Substitutions in a nanobody against a Staphylococcaceae glutaredoxin

The surface this nanobody covers on its target, a glutaredoxin from Staphylococcaceae, consists of a methionine-bearing helix and the loops beside it, which mix hydrophobic side chains, charges and exposed backbone. Everything said here about binding is inferred from computed structures, and neither structures nor outcomes come from measurement.

Target sequence: MKLIVLKKSNCMPCSMVERFLQGKLDGINHEILSVEESEGMEVAGMYGVMQVPVLIALDDNGVIIEKVGGYNPEAIDGILSKFGVDNG

Starting nanobody: EVQLLESGGGEVQPGGSLRLSCAASGSSLSDYDMSWYRQAPGKQREWVSTIKSSGSIKYAESVKGRFTISRDNAKNTLYLQMSSLRAEDTAVYYCARLDDSDDDGSGYFFYWGQGTLVTVKP

The two are predicted to dock like this:
């Protein structure tokens, strides 16, 4: 499983998501990409992204398990729980 | 409401050229980052090129030197000039716009066109 975080510069909700994720990604296979760079632009098209920021959980075949758009702490914690991160 | 309408697709021989257009209704294209993407049958949609609101331009490595992105602010139209076309360029081509949300803290939204088909025949 892999978690992708898409963001952009000068984006307050992106900054809020990044702060919320501090310390929560330990042991998670993840990438943080900007839609202002070619790699983030590629991912945005690949997964039909409609909103930034977005978290995308992928299975081992690159198929979407779940997406969370915007700053939504409860939904973000929900997607992270699929990776078995939160013990408490 | 934002609408993006692609046109200019068709059949072409290898080595040929086409120019795609993306007509926008509503707001000016020059205020936003505008992109072309493409999706070949059975494949994921892939990024082709972006022209930023600043005028800065980026290309995917696979199209550098063959494709040119541009815009015409008077016609509110985005263009993709394609040259030296190859079979692997066969795809549905989409234009896209990255916008702000009207609501602070909601995020930034992408708008996608409906696509225009380019077929490069052997």
């Amino acid at each position: 499983m892999k978690l992708i975080v898409l963001k952009k510069s000068n984006c307050m909700p992106c900054s809020m998501v990044e702060r919320f994720l501090q310390g929560k990604l330990d042991g998670i296979n993840h990438e943080i990409l900007s839609v202002e760079e070619s790699e983030g632009m590629e991912v945005a098209g690949m997964y039909g992204v409609m909103q930034v920021p977005v978290l995308i959980a992928l299975d081992d075949n690159g198929v979407i398990i779940e997406k969370v758009g915007g700053y939504n702490p409860e939904a973000i914690d929900g997607i992270l729980s699929k990776f078995g991160v939160d013990n408490g | 409401e934002v609408q993006l309408l692609e046109s200019g697709g068709g059949e072409v021989q290898p080595g040929g050229s086409l120019r795609l257009s993306c007509a926008a209704s509503g707001s000016s294209l020059s205020d936003y980052d505008m992109s072309w993407y493409r999706q070949a049958p059975g494949k994921q949609r892939e990024w082709v090129s972006t022209i930023k609101s600043s005028g800065s331009i980026k290309y995917a490595e696979s199209v550098k030197g063959r494709f040119t992105i541009s815009r015409d602010n008077a016609k509110n139209t985005l263009y993709l000039q394609m040259s030296s076309l190859r079979a692997e360029d066969t795809a549905v081509y989409y234009c896209a716009r990255l916008d702000d949300s009207d609501d602070d803290g909601s995020g930034y939204f992408f708008y996608w066109g409906q696509g225009t088909l380019v077929t490069v025949k052997p």

Numbering runs sequentially along each chain, without an antibody scheme. Initially, nanobody framework residues Tyr37, Gln44, Arg45, Trp47 and Trp112 cover the helix, while CDR3 follows the loops. Every substitution is made in the incumbent, the best nanobody so far.

The first trial changes threonine 50 to valine, at a CDR2 position resting against target Met41. When valine is introduced, predicted binding holds steady, and the incumbent stays. The similarly sized valine keeps that contact, so the hydroxyl seems dispensable.

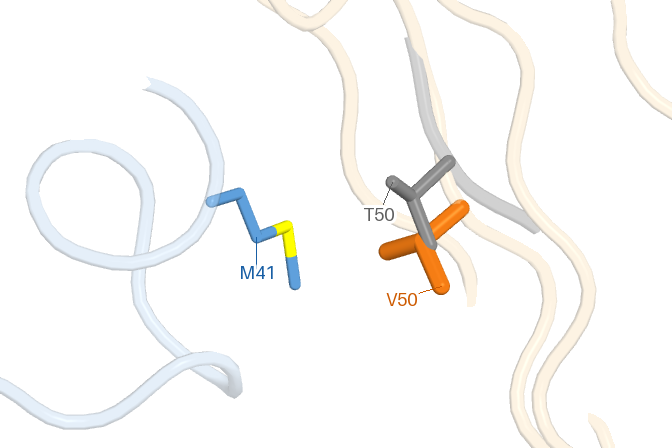
Threonine 50 to valine beside target Met41, with the old side chain gray, the new one orange and the target blue. These views use one predicted model apiece and draw its polar contacts as dashes; the text goes by what most predictions agree on, which may be fewer bonds.

Next comes phenylalanine 110 to leucine in CDR3. The ring sits among target Val35, Ala44, Val49, Met50 and Val52, and the backbone hydrogen-bonds to that of Met50. The likely effect is that binding gets weaker. The variant cannot be placed reliably, but leucine plausibly fills this hydrophobic pocket less well.

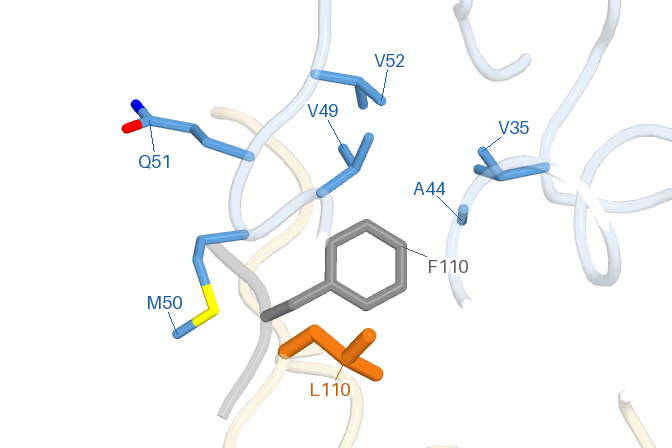
Phenylalanine 110 to leucine among target Val35, Ala44, Val49, Met50 and Val52.

Leucine 98 to lysine alters a CDR3 residue lying against target Lys8. As a result, affinity is predicted to drop. No dependable pose emerges, so repulsion between the lysines is only a guess.

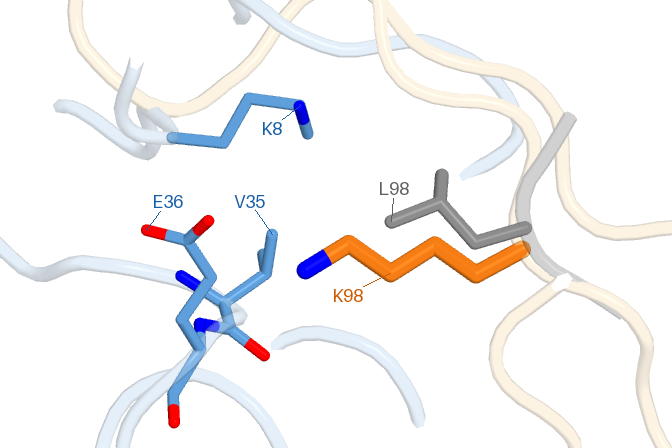
Leucine 98 to lysine, overlaid on the earlier pose near target Lys8, Val35 and Glu36.

A combined trial takes threonine 50 to leucine, leucine 98 to aspartate, phenylalanine 109 to glutamine and phenylalanine 110 to valine. The originals touch the target's Met41, Lys8, Gln51 and hydrophobic pocket, respectively. When these enter the incumbent, predicted binding declines. The pose is uncertain, and although shrinking residue 110 is a suspect, no substitution can be blamed alone.

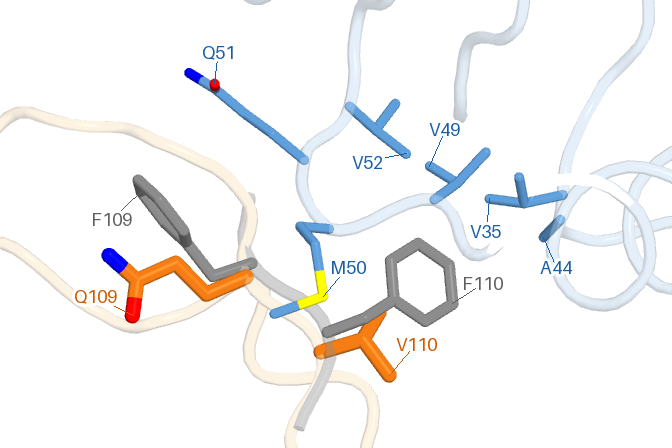
Phenylalanine 110 to valine and phenylalanine 109 to glutamine, overlaid on the earlier pose near target Val49 through Val52.

Lysine 52 to phenylalanine replaces a CDR2 side chain that only grazes target Glu36 and Met41. The expected effect is stronger binding, and this variant becomes the incumbent. The ring settles against both residues, suggesting that a broad nonpolar face offers more here than a flexible lysine, despite the nearby negative charge.

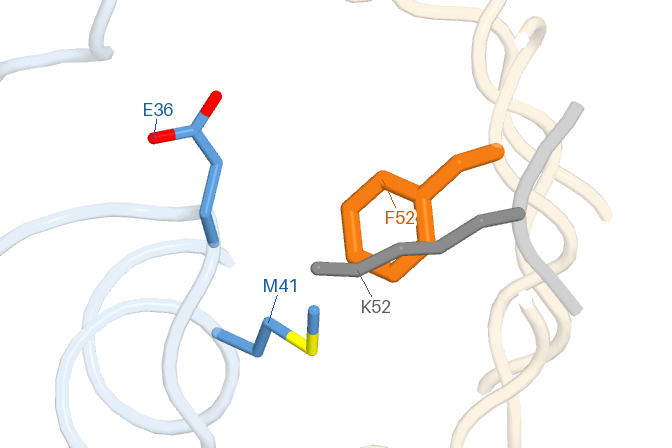
Lysine 52 to phenylalanine beside target Glu36 and Met41.

Aspartate 104 to proline involves a CDR3 residue with no lasting target contact. As a result, predicted affinity is gained, and proline is kept. It makes no steady contact either, but nanobody Gly105 gains a backbone hydrogen bond with target Tyr71, while nanobody Phe110 loses touch with target Val52. Proline restricts the backbone and may favor a loop shape that suits the target.

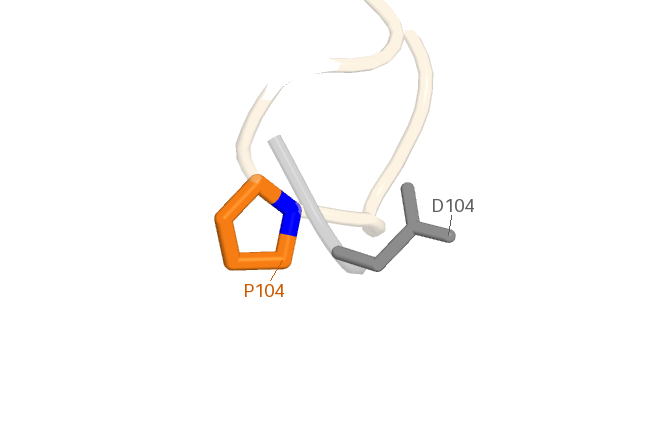
Aspartate 104 to proline, with no target residue near enough to draw.

Tyrosine 108 to aspartate replaces a CDR3 residue that leans on target Lys8 and Cys11 and hydrogen-bonds to the backbones of Asn10 and Val52. When aspartate is introduced, modelled binding declines. It forms a salt bridge with Lys8 and retains the Val52 bond, but gives up Cys11 and Asn10. Nanobody Asp33 also comes near the like-charged target Glu36. The salt bridge apparently cannot repay these costs.

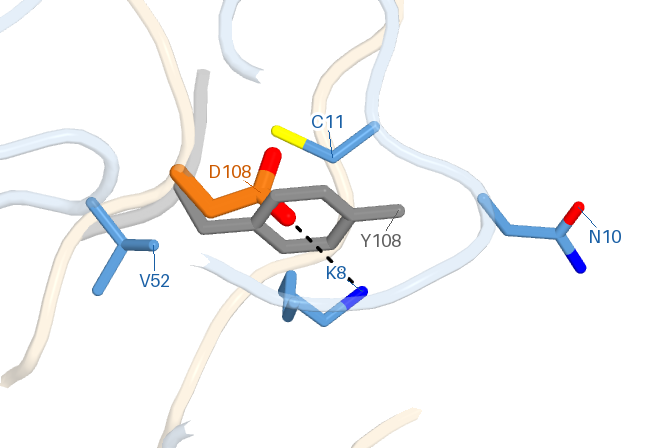
Tyrosine 108 to aspartate with target Lys8, Asn10, Cys11 and Val52.

Glycine 107 to phenylalanine adds bulk where CDR3 skims target Pro13, Val52 and Pro53. The computed effect is weaker binding. The ring reaches target Gln51 and Gly70, but nanobody Gly105 loses its bond to target Tyr71, and nanobody Ser106 and Phe109 both let go of Gln51. Making room for the ring probably displaces its neighbors.

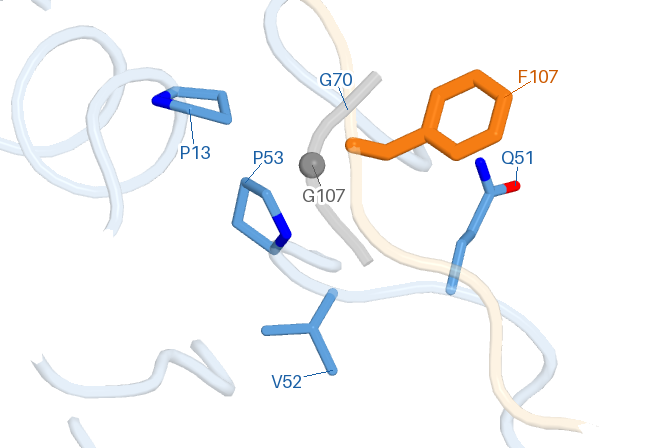
Glycine 107 to phenylalanine near target Pro13, Gln51 and Gly70.

The next trial combines serine 28 to proline, glycine 105 to aspartate, serine 106 to valine and phenylalanine 109 to tyrosine. Ser28 in CDR1 has no steady contact, Gly105 bonds to target Tyr71, and the others engage target Gln51. As a result of these substitutions, predicted affinity rises, and all are carried forward. Asp105 adds packing against Tyr71, Val106 trades a hydrogen bond for packing against Gln51, Tyr109 stays on Gln51, and Pro28 remains unengaged. Target Val52 gains a backbone bond with nanobody Gly107 and again meets nanobody Phe110. CDR3 seems better seated, though the credit belongs to the set.

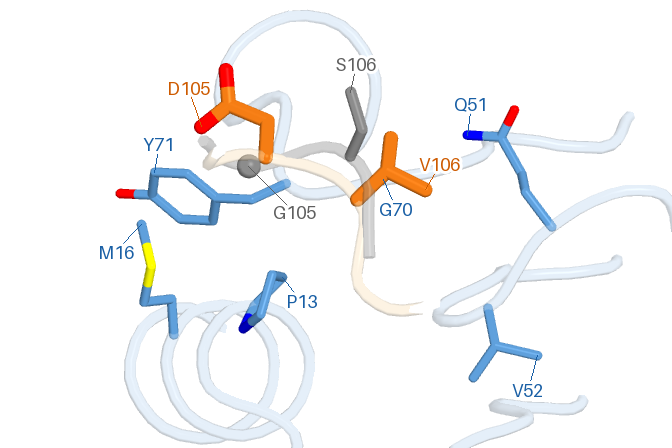
Serine 106 to valine and glycine 105 to aspartate near target Gln51, Val52 and Tyr71.

Proline 104 to glutamate, aspartate 105 to lysine and tyrosine 109 to phenylalanine come together. The proline brushes target Pro13 and Met16, while the others contact target Tyr71 and Gln51. When these are introduced, predicted binding declines. Glu104 and Phe109 behave like their predecessors, but Lys105 keeps only the backbone bond to Tyr71. Target Lys8 loses its packing with nanobody Leu98 and a salt bridge that the incumbent makes through Asp33, perhaps because the loop shifts.

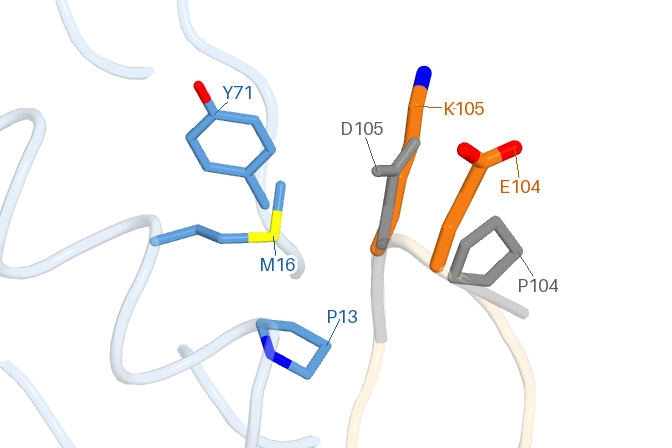
Aspartate 105 to lysine and proline 104 to glutamate near target Pro13, Met16 and Tyr71.

Another set takes tyrosine 32 to asparagine in CDR1, with aspartate 100 to glutamate and tyrosine 109 to aspartate in CDR3. Only Tyr109 has a steady partner, target Gln51. The expected effect is stronger binding, giving a new incumbent. Asp109 merely brushes target Met50 and Gln51, and the other two remain unengaged. However, nanobody Trp47 gains a hydrogen bond to target Glu42, and nanobody Trp112 gains packing against target Ala44 and Gly45. Any benefit may therefore be indirect, through the framework's fit on the helix.

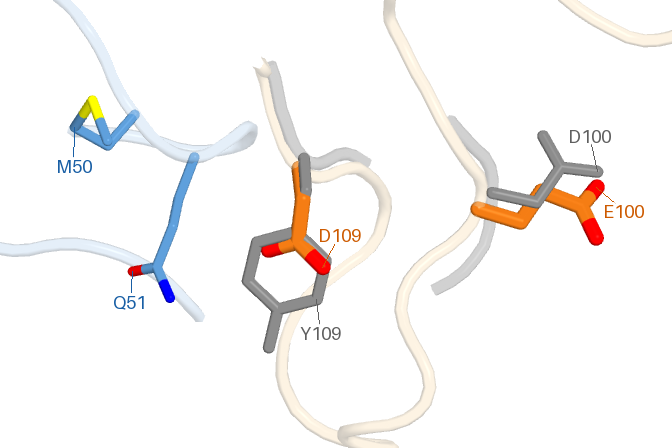
Tyrosine 109 to aspartate and aspartate 100 to glutamate, with target Met50 and Gln51.

Aspartate 105 to arginine reverses a charge beside target Tyr71. As a result, predicted affinity is neither gained nor lost, and aspartate stays. Arginine loses the packing but preserves the backbone bond, which suggests that charge matters little here.

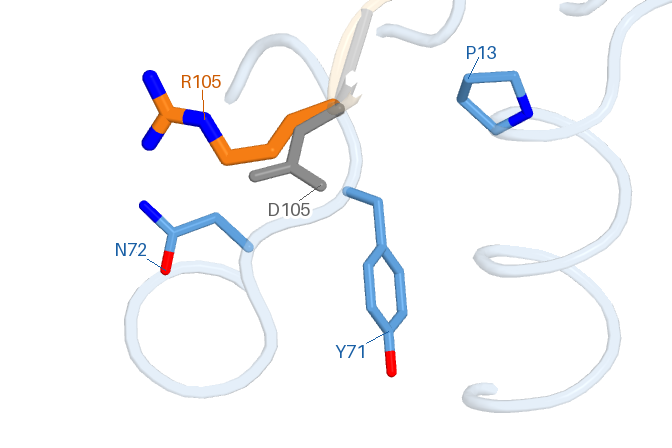
Aspartate 105 to arginine near target Pro13, Tyr71 and Asn72.

Threonine 50 to glutamate, phenylalanine 52 to asparagine and phenylalanine 110 to leucine alter residues covering the target's Met41, Glu36 and hydrophobic pocket. When they enter the incumbent, modelled binding declines sharply. Glu50 still touches Met41, but Asn52 disengages. Leu110 holds target Val49 and Met50 without reaching Val35, Ala44 or Val52. Losing both rings is the probable cause, in line with the single substitutions at those positions.

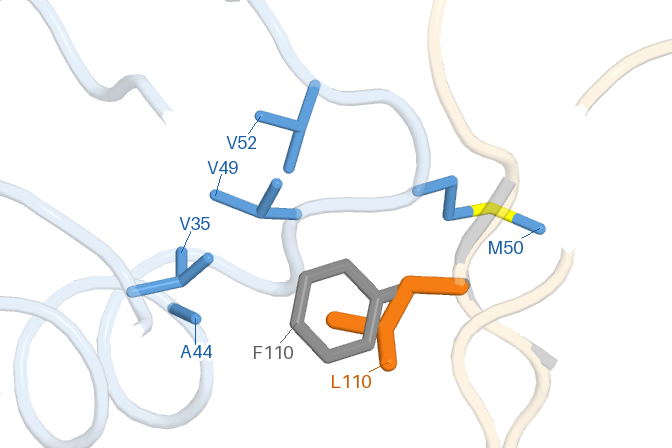
Phenylalanine 110 to leucine with target Val35, Ala44, Val49, Met50 and Val52.

The following trial joins threonine 50 to aspartate, phenylalanine 52 to arginine, tyrosine 108 to isoleucine and aspartate 109 to asparagine. The first pair covers target Met41 and Glu36, Tyr108 lies by target Lys8 and Cys11, and Asp109 hardly engages. The likely effect is that binding gets neither stronger nor weaker, so the incumbent stands. Arg52 rests on Glu36 and bonds to the backbone of target Val35, Ile108 packs against target Lys8 and Val52, and Asp50 and Asn109 make only glancing contact. Nanobody Leu98 and Phe110 pick up Met41, while Lys8 loses nanobody Asp33 and Leu98. Gains and losses may simply cancel.

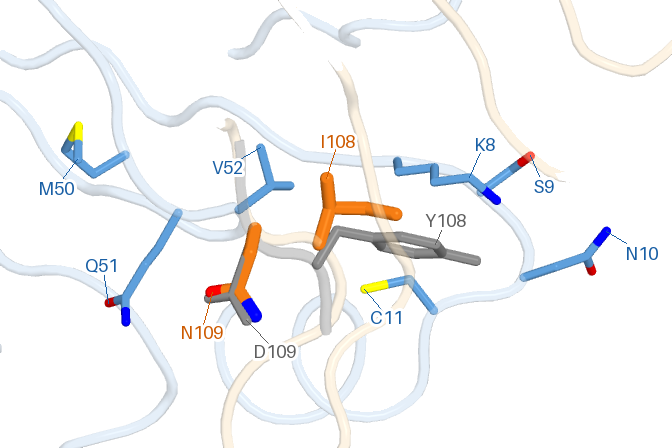
Tyrosine 108 to isoleucine and aspartate 109 to asparagine near target Lys8, Cys11, Gln51 and Val52.

Aspartate 33 to glutamine in CDR1, leucine 98 to arginine and tyrosine 108 to isoleucine all replace partners of target Lys8. As a result, much predicted affinity is lost. Gln33 makes no steady contact and Arg98 only skims target Val35, although Ile108 again meets target Lys8 and Val52. Since isoleucine is tolerated in the previous combination, the missing salt bridge and added positive charge are plausible causes, though neither is isolated.

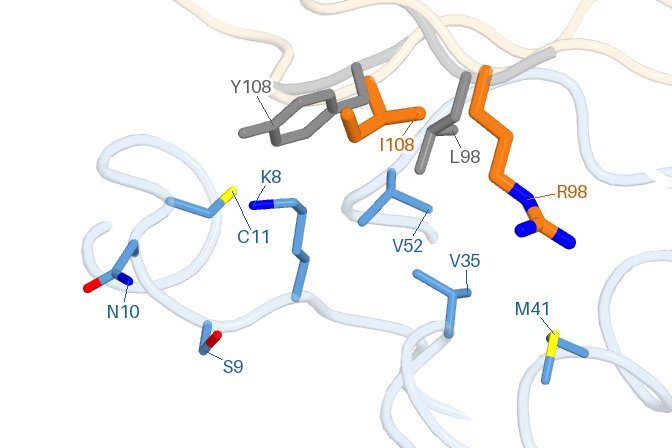
Tyrosine 108 to isoleucine and leucine 98 to arginine near target Lys8, Val35, Met41 and Val52.

Next are proline 28 to alanine, phenylalanine 52 to lysine, aspartate 105 to tyrosine and valine 106 to tyrosine. Pro28 has no steady partner, Phe52 covers target Glu36 and Met41, and the others meet target Tyr71 and Gln51. The computed effect is much weaker binding. Both tyrosines retain the old contacts, and Tyr106 adds target Gly69 and Gly70, but Lys52 scarcely reaches Glu36. The nanobody also loses its Asp33 salt bridge and Trp47 hydrogen bond. Removing the ring at 52 probably contributes.

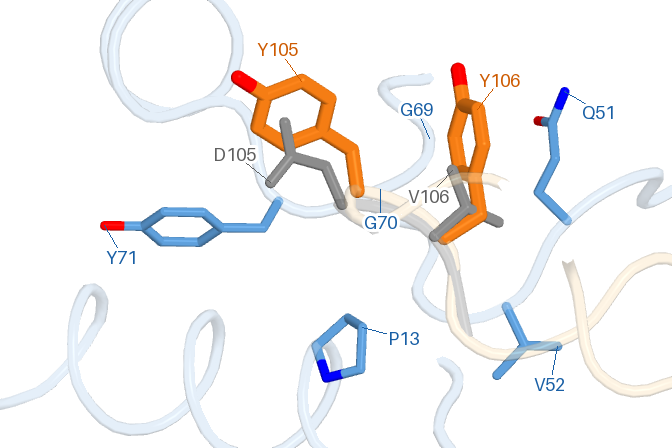
Valine 106 to tyrosine and aspartate 105 to tyrosine near target Gln51, Gly69, Gly70 and Tyr71.

Tyrosine 108 to leucine changes the residue engaging target Lys8, Asn10, Cys11 and Val52. When leucine is introduced, predicted binding declines steeply. Leu108 keeps only the backbone bond to Val52, while nanobody Gly107 and Trp47 lose hydrogen bonds and Asp105 its packing. Tyrosine seems to brace the surrounding interface in a way that leucine cannot.

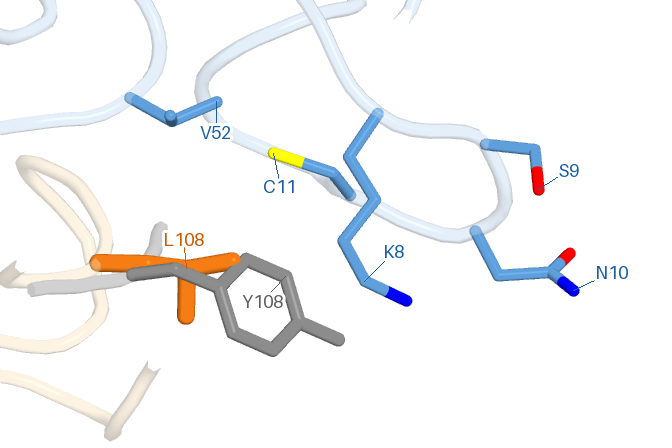
Tyrosine 108 to leucine with target Lys8, Asn10, Cys11 and Val52.

The best design overall comes from the eleventh trial and is predicted to bind far better than the start, with a confidently modelled interface. It carries Pro28, Asn32, Phe52, Glu100, Pro104, Asp105, Val106 and Asp109.

Final nanobody: EVQLLESGGGEVQPGGSLRLSCAASGSPLSDNDMSWYRQAPGKQREWVSTIFSSGSIKYAESVKGRFTISRDNAKNTLYLQMSSLRAEDTAVYYCARLDESDDPDVGYDFYWGQGTLVTVKP

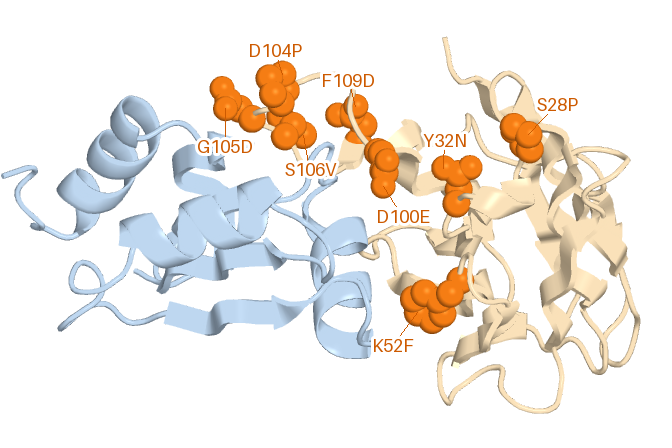
The final complex, with the target pale blue, the nanobody pale orange and side chains that differ from the start as orange spheres.

Against this target, the predictions favor a binder with phenylalanine at 110 to fill the hydrophobic pocket and phenylalanine at 52 to cover target Glu36 and Met41. They favor tyrosine at 108, which joins binder Asp33 and Leu98 around target Lys8. Arginine at 52 and isoleucine at 108 are tolerated within one combination. The preferred CDR3 has proline at 104 and glycine at 107, and pairs its backbone with target Met50, Val52 and Tyr71. Binder positions 50, 105 and 109 allow some variety, while the framework residues covering the helix remain untested. The predictions argue against smaller aliphatic residues at 110, aspartate or leucine at 108, positive charge at 98 and bulk at 107.